# Designing a minibinder against phosphocarrier protein HPr

The target is phosphocarrier protein HPr, and the binder is a minibinder of 64 residues.

Target sequence: MVERTVQVASSKGLHARPASLFSQAAAKSGQKVLVAKGAATPVNAASILGIISLGIEHGDELTVTVEGDNEQAVLEELAEFLTTDHDA

Starting design, the first baseline: SEFNFDAFSEEERRLLQLILERYEQSEDPHMRAMIIDALAILAEQATDPGRRRVFEEIYDRLTA

This is the structural model for those sequences.
Amino acid sequence: MVERTVQVASSKGLHARPASLFSQAAAKSGQKVLVAKGAATPVNAASILGIISLGIEHGDELTVTVEGDNEQAVLEELAEFLTTDHDA
Amino acid sequence: SEFNFDAFSEEERRLLQLILERYEQSEDPHMRAMIIDALAILAEQATDPGRRRVFEEIYDRLTA
């Protein structure tokens, strides 16, 4: 299990389009991926409802947790997604 | 009066409740717009009619 806290770069937050892309990447990773905003209860990153329920805005700090045989590479990929401004 | 959640898991029902609470408690128009847009896309992407109906009904309630 690995985890990392990142700040969300998308200038309009993790709205439906980047949220859908992020949740699809988490689901396709074959790894167990959790996301938490602050002290909130972690959600399954493969669940688009989970991601939307967090109300993720630009500059929010998210903790991504990945567990599995490819956990480090998947963590790096997902962290890079969150730190890229998809609204530019 | 209540939505028909037969097509949703217990966890998904909880998440939808959290989404509605966030919408109702937020005074930020951007956050409210993000939630409205998300519901519209969820309804458009839903393949199950029961799920689509719920997303559409919530959308209609929030935009009424």

Every structure and every binding outcome described here is a computer prediction; nothing was measured in a laboratory.

1. What happens when phenylalanine 3 to tyrosine, leucine 15 to asparagine and leucine 62 to methionine are made together? In the binder, Phe3 lies in the loop before helix 1 and Leu62 in helix 3, and neither has a steady contact with the target. Leu15, in helix 1, rests against the target's Leu49 and Gly50. The trio is a better predicted binder than the starting design, so it becomes the baseline. Asn15 keeps both of the old contacts, and nearby Leu18 now reaches the target's Ser53. These contacts hardly explain the gain, and the three swaps are not separated.

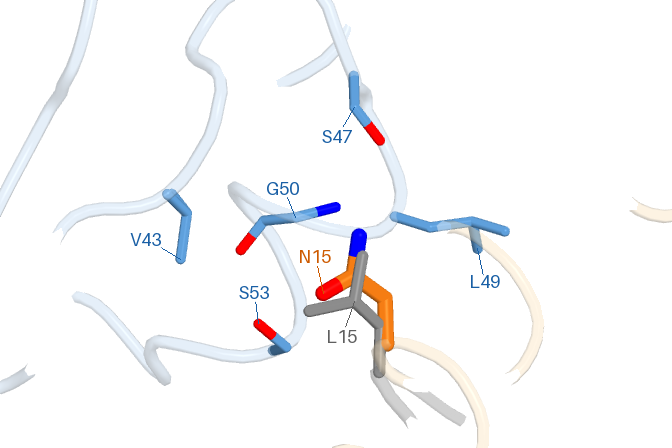
Close-up of leucine 15 to asparagine, with the old side chain in gray, the new one in orange and target residues including Leu49, Gly50 and Ser53 in blue. The close-ups each come from a single predicted structure, whose polar contacts are dashed; a bond that most other predictions lack is treated as absent in the text.

2. Does helix 1 do better with two greasy side chains facing Leu49? This step pairs glutamate 12 to valine with asparagine 15 to leucine. Glu12 lies against the target's Leu49 through the carbon part of its side chain, while Asn15 covers Leu49 and Gly50. Predicted affinity is far lower, and the baseline stays. The model no longer gives a dependable placement, so there are no new contacts to read. Since Leu15 already served in the starting design, the loss of charge at position 12 may matter more, but the pair leaves that open.

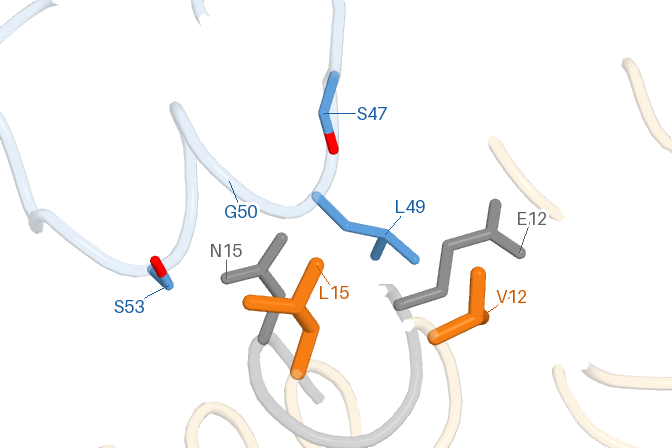
Close-up of asparagine 15 to leucine and glutamate 12 to valine, with target residues Ser47, Leu49, Gly50 and Ser53.

3. Can residues that never steadily touch the target still matter? Here leucine 20 to isoleucine, in helix 1, joins glutamate 27 to arginine, in the loop after it. Neither old side chain has a steady target contact. The pair scores above the baseline and is carried forward. Even so, neither new residue touches the target, and Leu18 loses its hold on Ser53. The contacts do not account for the improvement; an effect on the binder's own fold or overall charge is possible, but unproven.

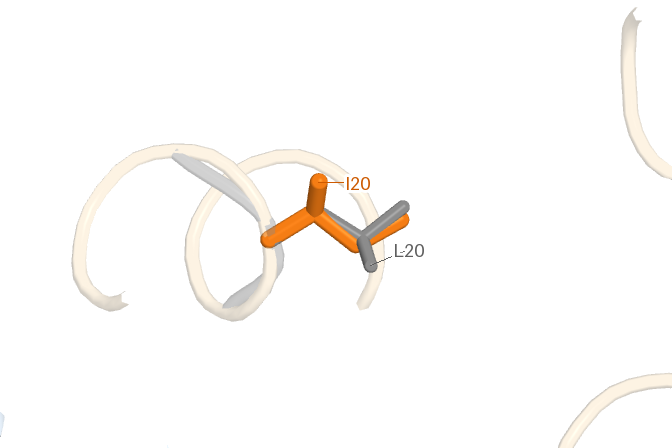
Close-up of leucine 20 to isoleucine, where no target residue is close enough to be drawn.

4. How does the middle of helix 2 take to negative charge? The swaps are isoleucine 41 to glutamate and leucine 42 to glutamate, along with glutamate 11 to glutamine in helix 1. Ile41 sits on the target's Ala16, Leu42 on its Ile48, and Glu11 only grazes Asn44 and Ser47. The combination is predicted to be severely damaging, and the baseline is kept. No trustworthy pose remains. A likely reason is that two charged side chains are costly to place against nonpolar Ala16 and Ile48, though the share of each swap is unknown.

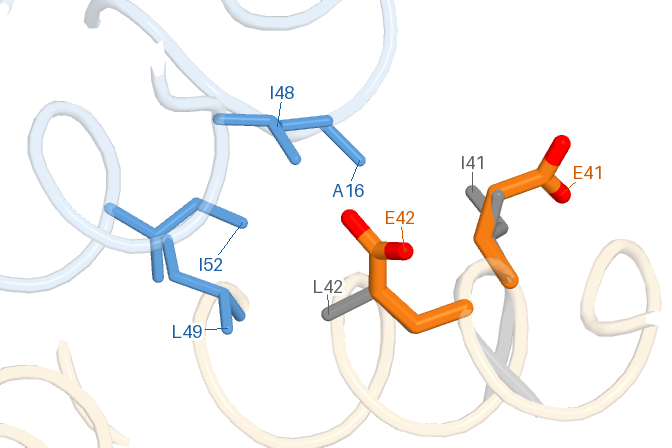
Close-up of leucine 42 to glutamate and isoleucine 41 to glutamate, laid onto the earlier design's pose, with target residues Ala16, Ile48, Leu49 and Ile52.

5. Would a larger polar ring at position 15 and a slightly shorter side chain at 41 change anything? The step combines asparagine 15 to histidine with isoleucine 41 to valine. Asn15 touches Leu49 and Gly50 of the target; Ile41 touches Ala16. Predicted affinity is about level with the baseline, which therefore stays as it is. His15 adds contact with Ser53 and a hydrogen bond to the backbone of Gly50, Val41 still meets Ala16, and Leu42 gains Leu49 and Ile52. Extra contacts, then, do not guarantee a better prediction.

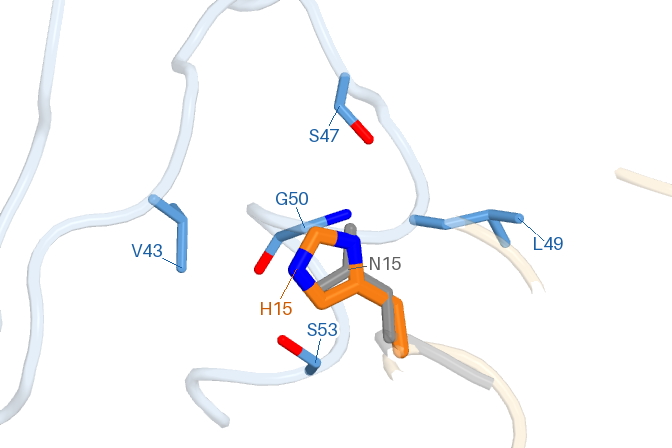
Close-up of asparagine 15 to histidine, with target residues Val43, Ser47, Leu49, Gly50 and Ser53.

6. Is it worth turning a charge clash into an attraction? Asp28, in the loop between helices 1 and 2, sits near the target's Glu57, which is also negative. The swaps are aspartate 28 to arginine and, in helix 3, phenylalanine 55 to threonine; Phe55 lies against Leu49. The pair is a far poorer predicted binder, and the baseline holds. Arg28 does form a salt bridge with Glu57, but Thr55 has no steady target contact. Losing the large aromatic surface over Leu49 may outweigh the new attraction, although the two effects are not separated.

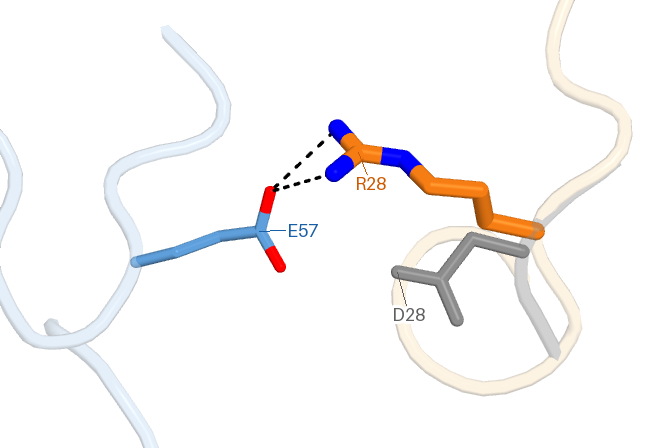
Close-up of aspartate 28 to arginine, with target residue Glu57.

7. What if the charge at position 28 is simply removed? This step makes aspartate 28 to serine and leucine 18 to alanine. Asp28 still sits near the like-charged Glu57, and Leu18, in helix 1, only grazes Ser53. Together the swaps are predicted to be advantageous, and they form the new baseline. Ser28 makes slight contact with Glu57, and Ala18 still grazes Ser53. Relief from the repulsion between two negative charges is a plausible reason, but alanine 18 may contribute too.

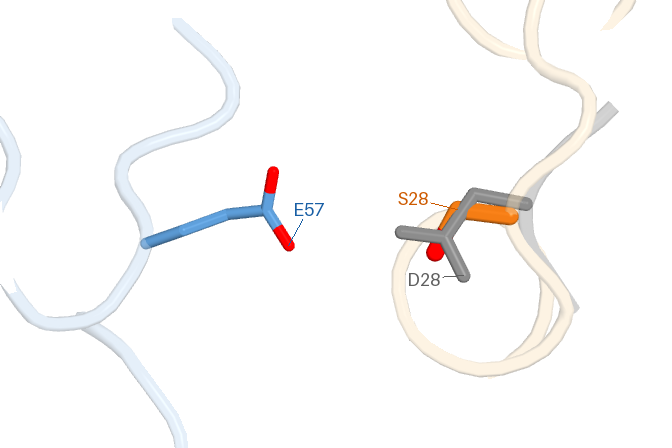
Close-up of aspartate 28 to serine, with target residue Glu57.

8. Do aromatic rings suit the center of this interface? The swaps are isoleucine 19 to tyrosine in helix 1 and methionine 34 to phenylalanine in helix 2. Ile19 nestles against the target's Ile52 and Ser53; Met34 covers His15 and Gly55. The result scores far below the baseline, which remains in place. The predicted placement is lost, so the cause cannot be read from contacts. The bulkier, more rigid rings may not fit where the old side chains did.

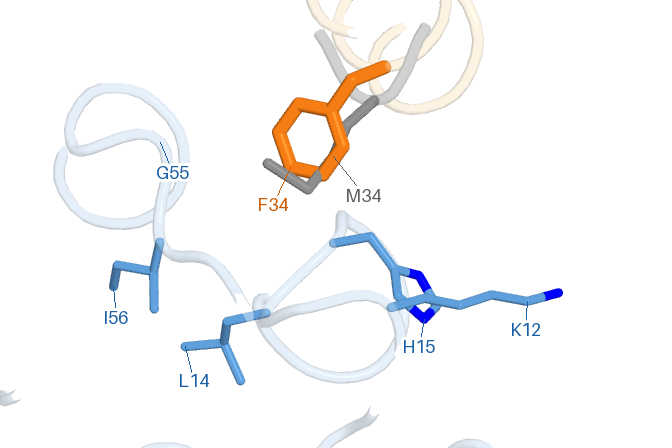
Close-up of methionine 34 to phenylalanine, with target residues including Leu14, His15 and Gly55.

9. Can a bigger side chain at 42 make up for a smaller one at 15? Here asparagine 15 to alanine is tried with leucine 42 to tyrosine. Asn15 covers Leu49 and Gly50, while Leu42 rests on Ile48. Predicted affinity is lower, so neither swap is kept. Ala15 holds only Leu49, while Tyr42 spreads over Ile48, Leu49 and Ile52. The shrunken side chain at 15 is one likely cost, and Tyr42's wider reach does not rescue the pair.

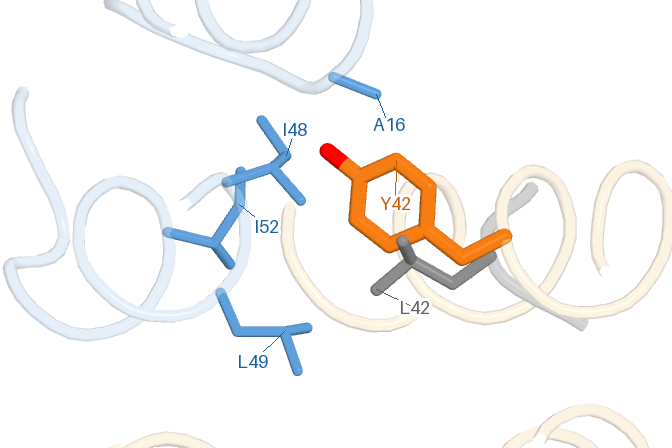
Close-up of leucine 42 to tyrosine, with target residues Ala16, Ile48, Leu49 and Ile52.

10. How much reshaping can three contact positions absorb at once? The swaps are glutamate 12 to alanine, methionine 34 to tryptophan and leucine 42 to asparagine. In the baseline, Glu12 meets Leu49, Met34 meets His15 and Gly55, and Leu42 meets Ile48. The trio is predicted to be highly damaging, and the baseline stands. No reliable pose survives. One swap removes a charge, one adds a bulky ring system and one puts a polar group beside Ile48; any of them could contribute.

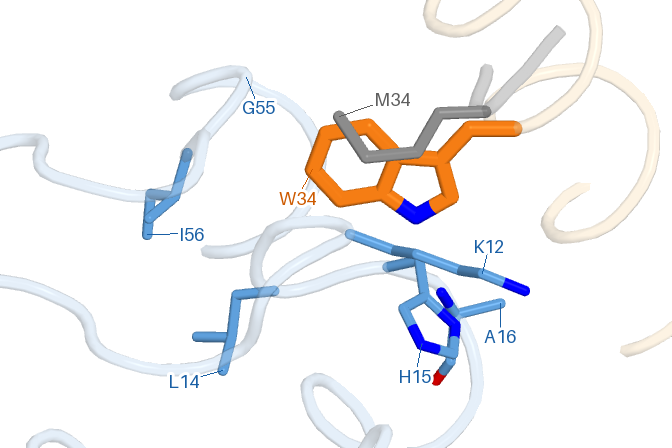
Close-up of methionine 34 to tryptophan, with target residues including Leu14, His15, Ala16 and Gly55.

11. Will a longer relative of asparagine work at position 15? Asparagine 15 to glutamine keeps the amide group but extends it, and alanine 18 to valine adds bulk close by. Asn15 contacts Leu49 and Gly50; Ala18 grazes Ser53. This is a much poorer predicted binder, and the baseline is unchanged. Gln15 trades Gly50 for Ser53, and Val18 still only grazes Ser53. Arg22 shifts as well, giving up its contact and hydrogen bond with Leu54 for a hydrogen bond to the backbone of Ile52. The added size may disturb this stretch of helix 1.

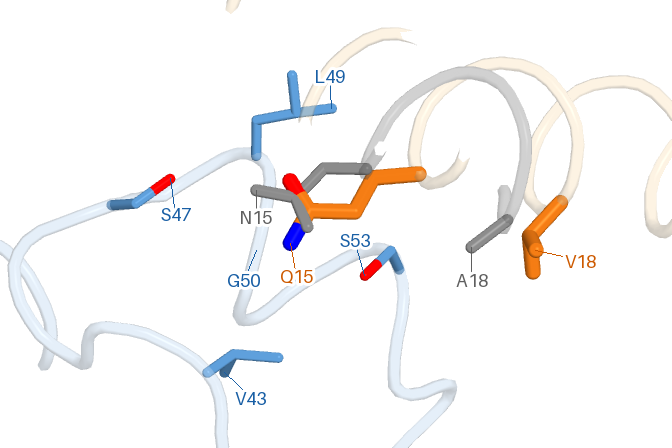
Close-up of asparagine 15 to glutamine and alanine 18 to valine, with target residues Val43, Ser47, Leu49, Gly50 and Ser53.

12. Could more nonpolar surface on helices 1 and 2 help? The step brings glutamate 11 to proline, glutamate 12 to phenylalanine and isoleucine 41 to methionine. Glu11 grazes Asn44 and Ser47, Glu12 lies on Leu49, and Ile41 now only brushes Ala16. Predicted affinity falls a long way, and the baseline is retained. Met41 reaches Ala16, Ser20 and Ile48, and Phe12 keeps Leu49, yet Phe8 loses Leu49 and Met34 loses Gly55. Proline often disturbs helices, which may be part of the trouble.

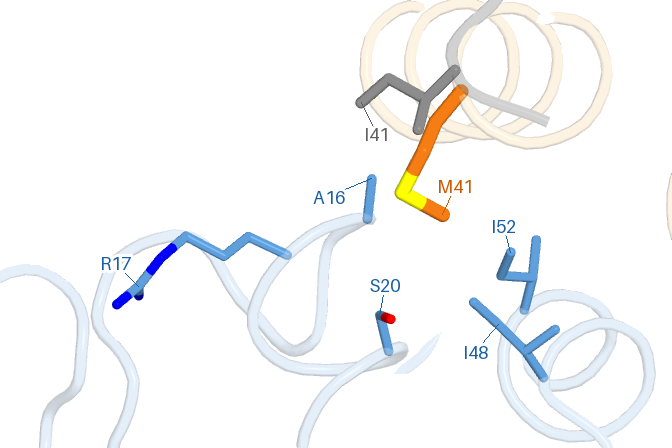
Close-up of isoleucine 41 to methionine, with target residues including Ala16, Ser20 and Ile48.

13. What does Arg22 contribute, given that it sits near the like-charged Lys37? The swaps are arginine 22 to leucine, methionine 31 to histidine and methionine 34 to glutamate. Arg22 hydrogen-bonds to the backbone of the target's Ser53 and Leu54 and covers Leu54 and Gly55. Met31 covers Gly55 and Glu57; Met34 covers His15 and Gly55. The trio scores far below the baseline and is dropped. Leu22 keeps only Ser53, His31 barely reaches Glu57, and Glu34 retains His15 alone. Leucine cannot replace arginine's side-chain hydrogen bonds, a likely part of the loss.

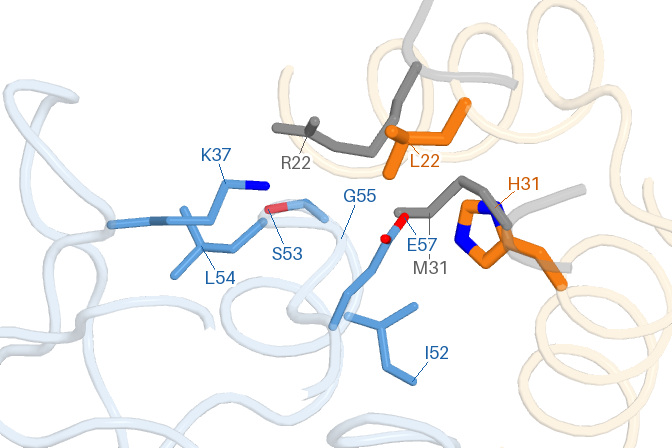
Close-up of arginine 22 to leucine and methionine 31 to histidine, with target residues including Lys37, Ser53, Leu54, Gly55 and Glu57.

14. Can position 34 be trimmed right back? This step makes methionine 34 to alanine and glutamate 11 to aspartate. Met34 spans His15 and Gly55, while Glu11 grazes Asn44 and Ser47. The pair is predicted to be strongly damaging, and the baseline continues. Neither Ala34 nor Asp11 has a steady target contact. Both side chains are shorter than before, so lost reach is the simplest explanation, with the larger contact lost at 34.

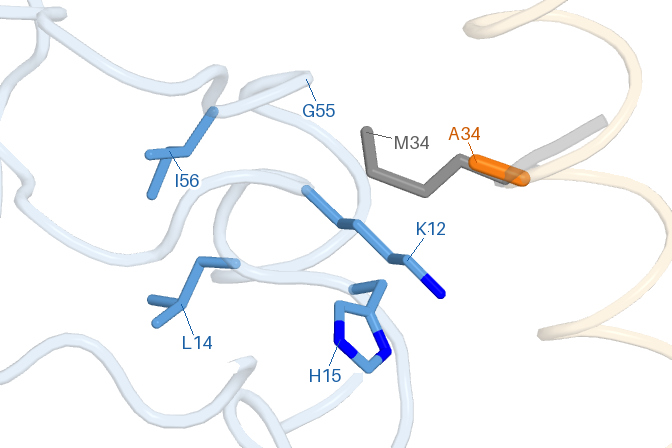
Close-up of methionine 34 to alanine, with target residues including Leu14, His15 and Gly55.

15. What if aromatic groups flank a polar residue along helix 1? The swaps are glutamate 12 to tryptophan, leucine 16 to glutamine and arginine 22 to phenylalanine. Glu12 and Leu16 both rest on Leu49, and Arg22 holds the backbone of Ser53 and Leu54. Far lower predicted affinity follows, and the baseline is untouched. The model finds no settled pose. Phe22 cannot supply arginine's side-chain hydrogen bonds, and Gln16 puts a polar group against Leu49, so several losses may combine.

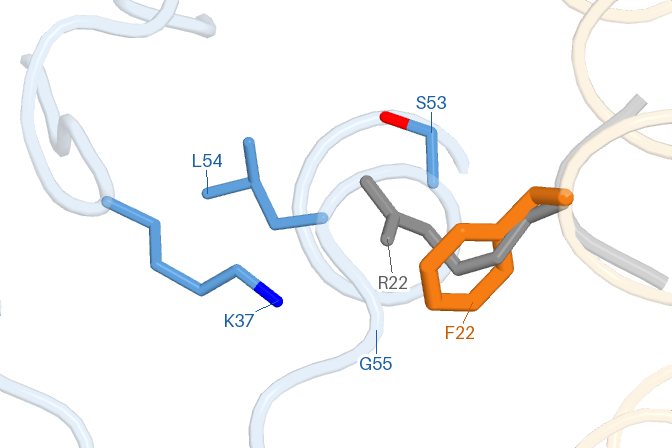
Close-up of arginine 22 to phenylalanine, laid onto the earlier design's pose, with target residues Lys37, Ser53, Leu54 and Gly55.

16. Would an amide at position 28 make more of Glu57? Serine 28 to asparagine is paired with phenylalanine 55 to valine. Ser28 only grazes Glu57, and Phe55 lies on Leu49. The pair is a poorer predicted binder than the baseline and is not kept. Asn28 gains a hydrogen bond to Glu57, but Val55 has no steady contact with the target. As a smaller side chain, valine probably falls short of Leu49, and the new hydrogen bond does not make up the difference.

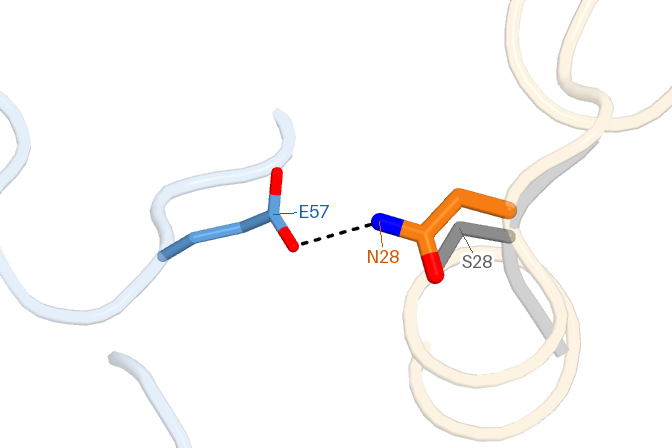
Close-up of serine 28 to asparagine, with target residue Glu57.

17. Might a ring with a hydroxyl group succeed at position 34? The step joins methionine 34 to tyrosine with alanine 38 to glycine, both in helix 2. Met34 touches His15 and Gly55; Ala38 touches Ile52. Together they are predicted to be very damaging, and the baseline persists. Tyr34 actually gains ground, touching Leu14, His15, Ile52 and Gly55 and hydrogen-bonding to the backbone of Leu14 and Ile56. Gly38 barely meets Ala16 and Ile52, however, and Phe8 loses Leu49. Glycine tends to loosen helices, which may offset Tyr34's gains.

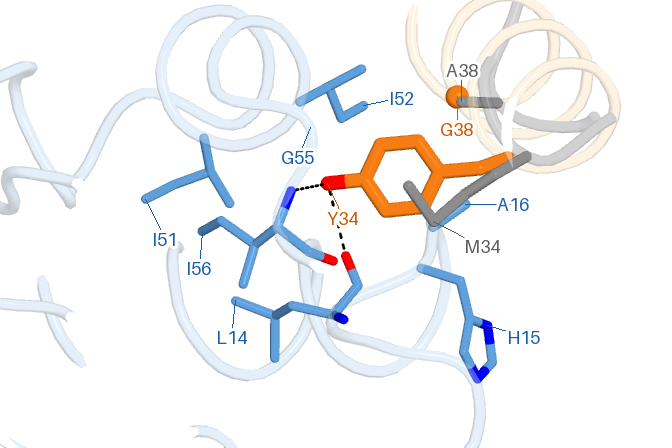
Close-up of methionine 34 to tyrosine and alanine 38 to glycine, with target residues including Leu14, His15, Ile52, Gly55 and Ile56.

18. Is positive charge all that position 22 needs? Arginine 22 to lysine keeps the charge, and leucine 42 to tyrosine comes with it. Arg22 hydrogen-bonds to the backbone of Ser53 and Leu54 despite lying near Lys37; Leu42 rests on Ile48. The pair scores far below the baseline, which stays. Lys22 still covers Ser53, Leu54 and Gly55 but loses both hydrogen bonds, while Tyr42 touches Ile48 and Ile52. Lysine keeps the like charge near Lys37 without arginine's bonding, a plausible cost.

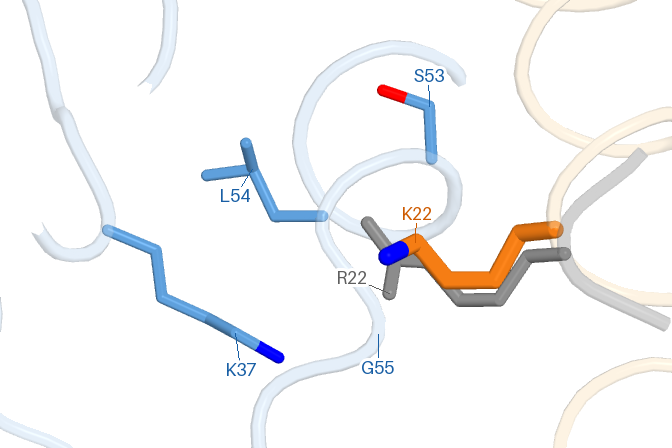
Close-up of arginine 22 to lysine, with target residues Lys37, Ser53, Leu54 and Gly55.

The best design overall is the baseline set at step 7. It carries seven swaps from steps 1, 3 and 7, and its predicted affinity is far higher than that of the starting design.

Final design: SEYNFDAFSEEERRNLQAIIERYEQSRSPHMRAMIIDALAILAEQATDPGRRRVFEEIYDRMTA

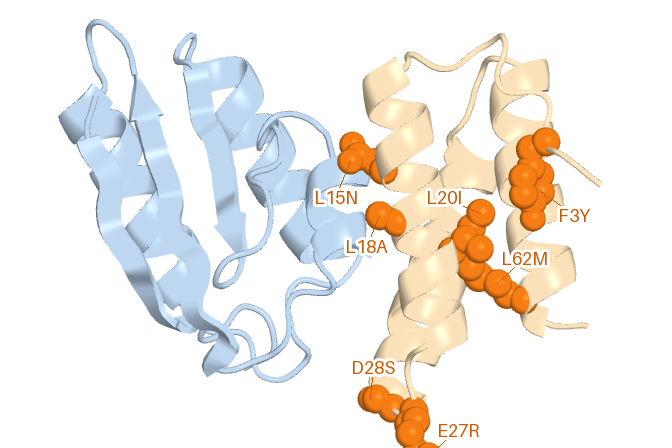
The whole final complex, with the target in pale blue, the binder in pale orange and the side chains that differ from the start shown as orange spheres.

What does this target want from a binder? The predictions favor a nonpolar surface over the target's Leu49, Ile48 and Ile52. In this binder Leu16, Ile19, Leu42 and Phe55 provide it. Charged or polar replacements at 42 came with large losses, and tyrosine did not help there either. At 55, both smaller side chains lost their contact with Leu49 and came with poorer predictions.

Position 34 favors methionine, which reaches His15 and Gly55; smaller, charged and aromatic replacements all sat in far poorer combinations. Position 22 favors arginine, whose hydrogen bonds to the backbone of Ser53 and Leu54 were not matched by lysine, leucine or phenylalanine. Glutamate is the safest choice at 12, where every uncharged replacement came with a large loss.

Position 15 favors asparagine, with histidine about as good in its one trial. Near Glu57, serine at 28 is favored over aspartate, and new polar bonds there did not rescue designs that also lost Phe55.

The things to avoid are charge against the nonpolar patch, lost reach at 34 and 55, and counting new contacts as proof of improvement. Nearly all of this keeps some doubt, because every step changed more than one residue.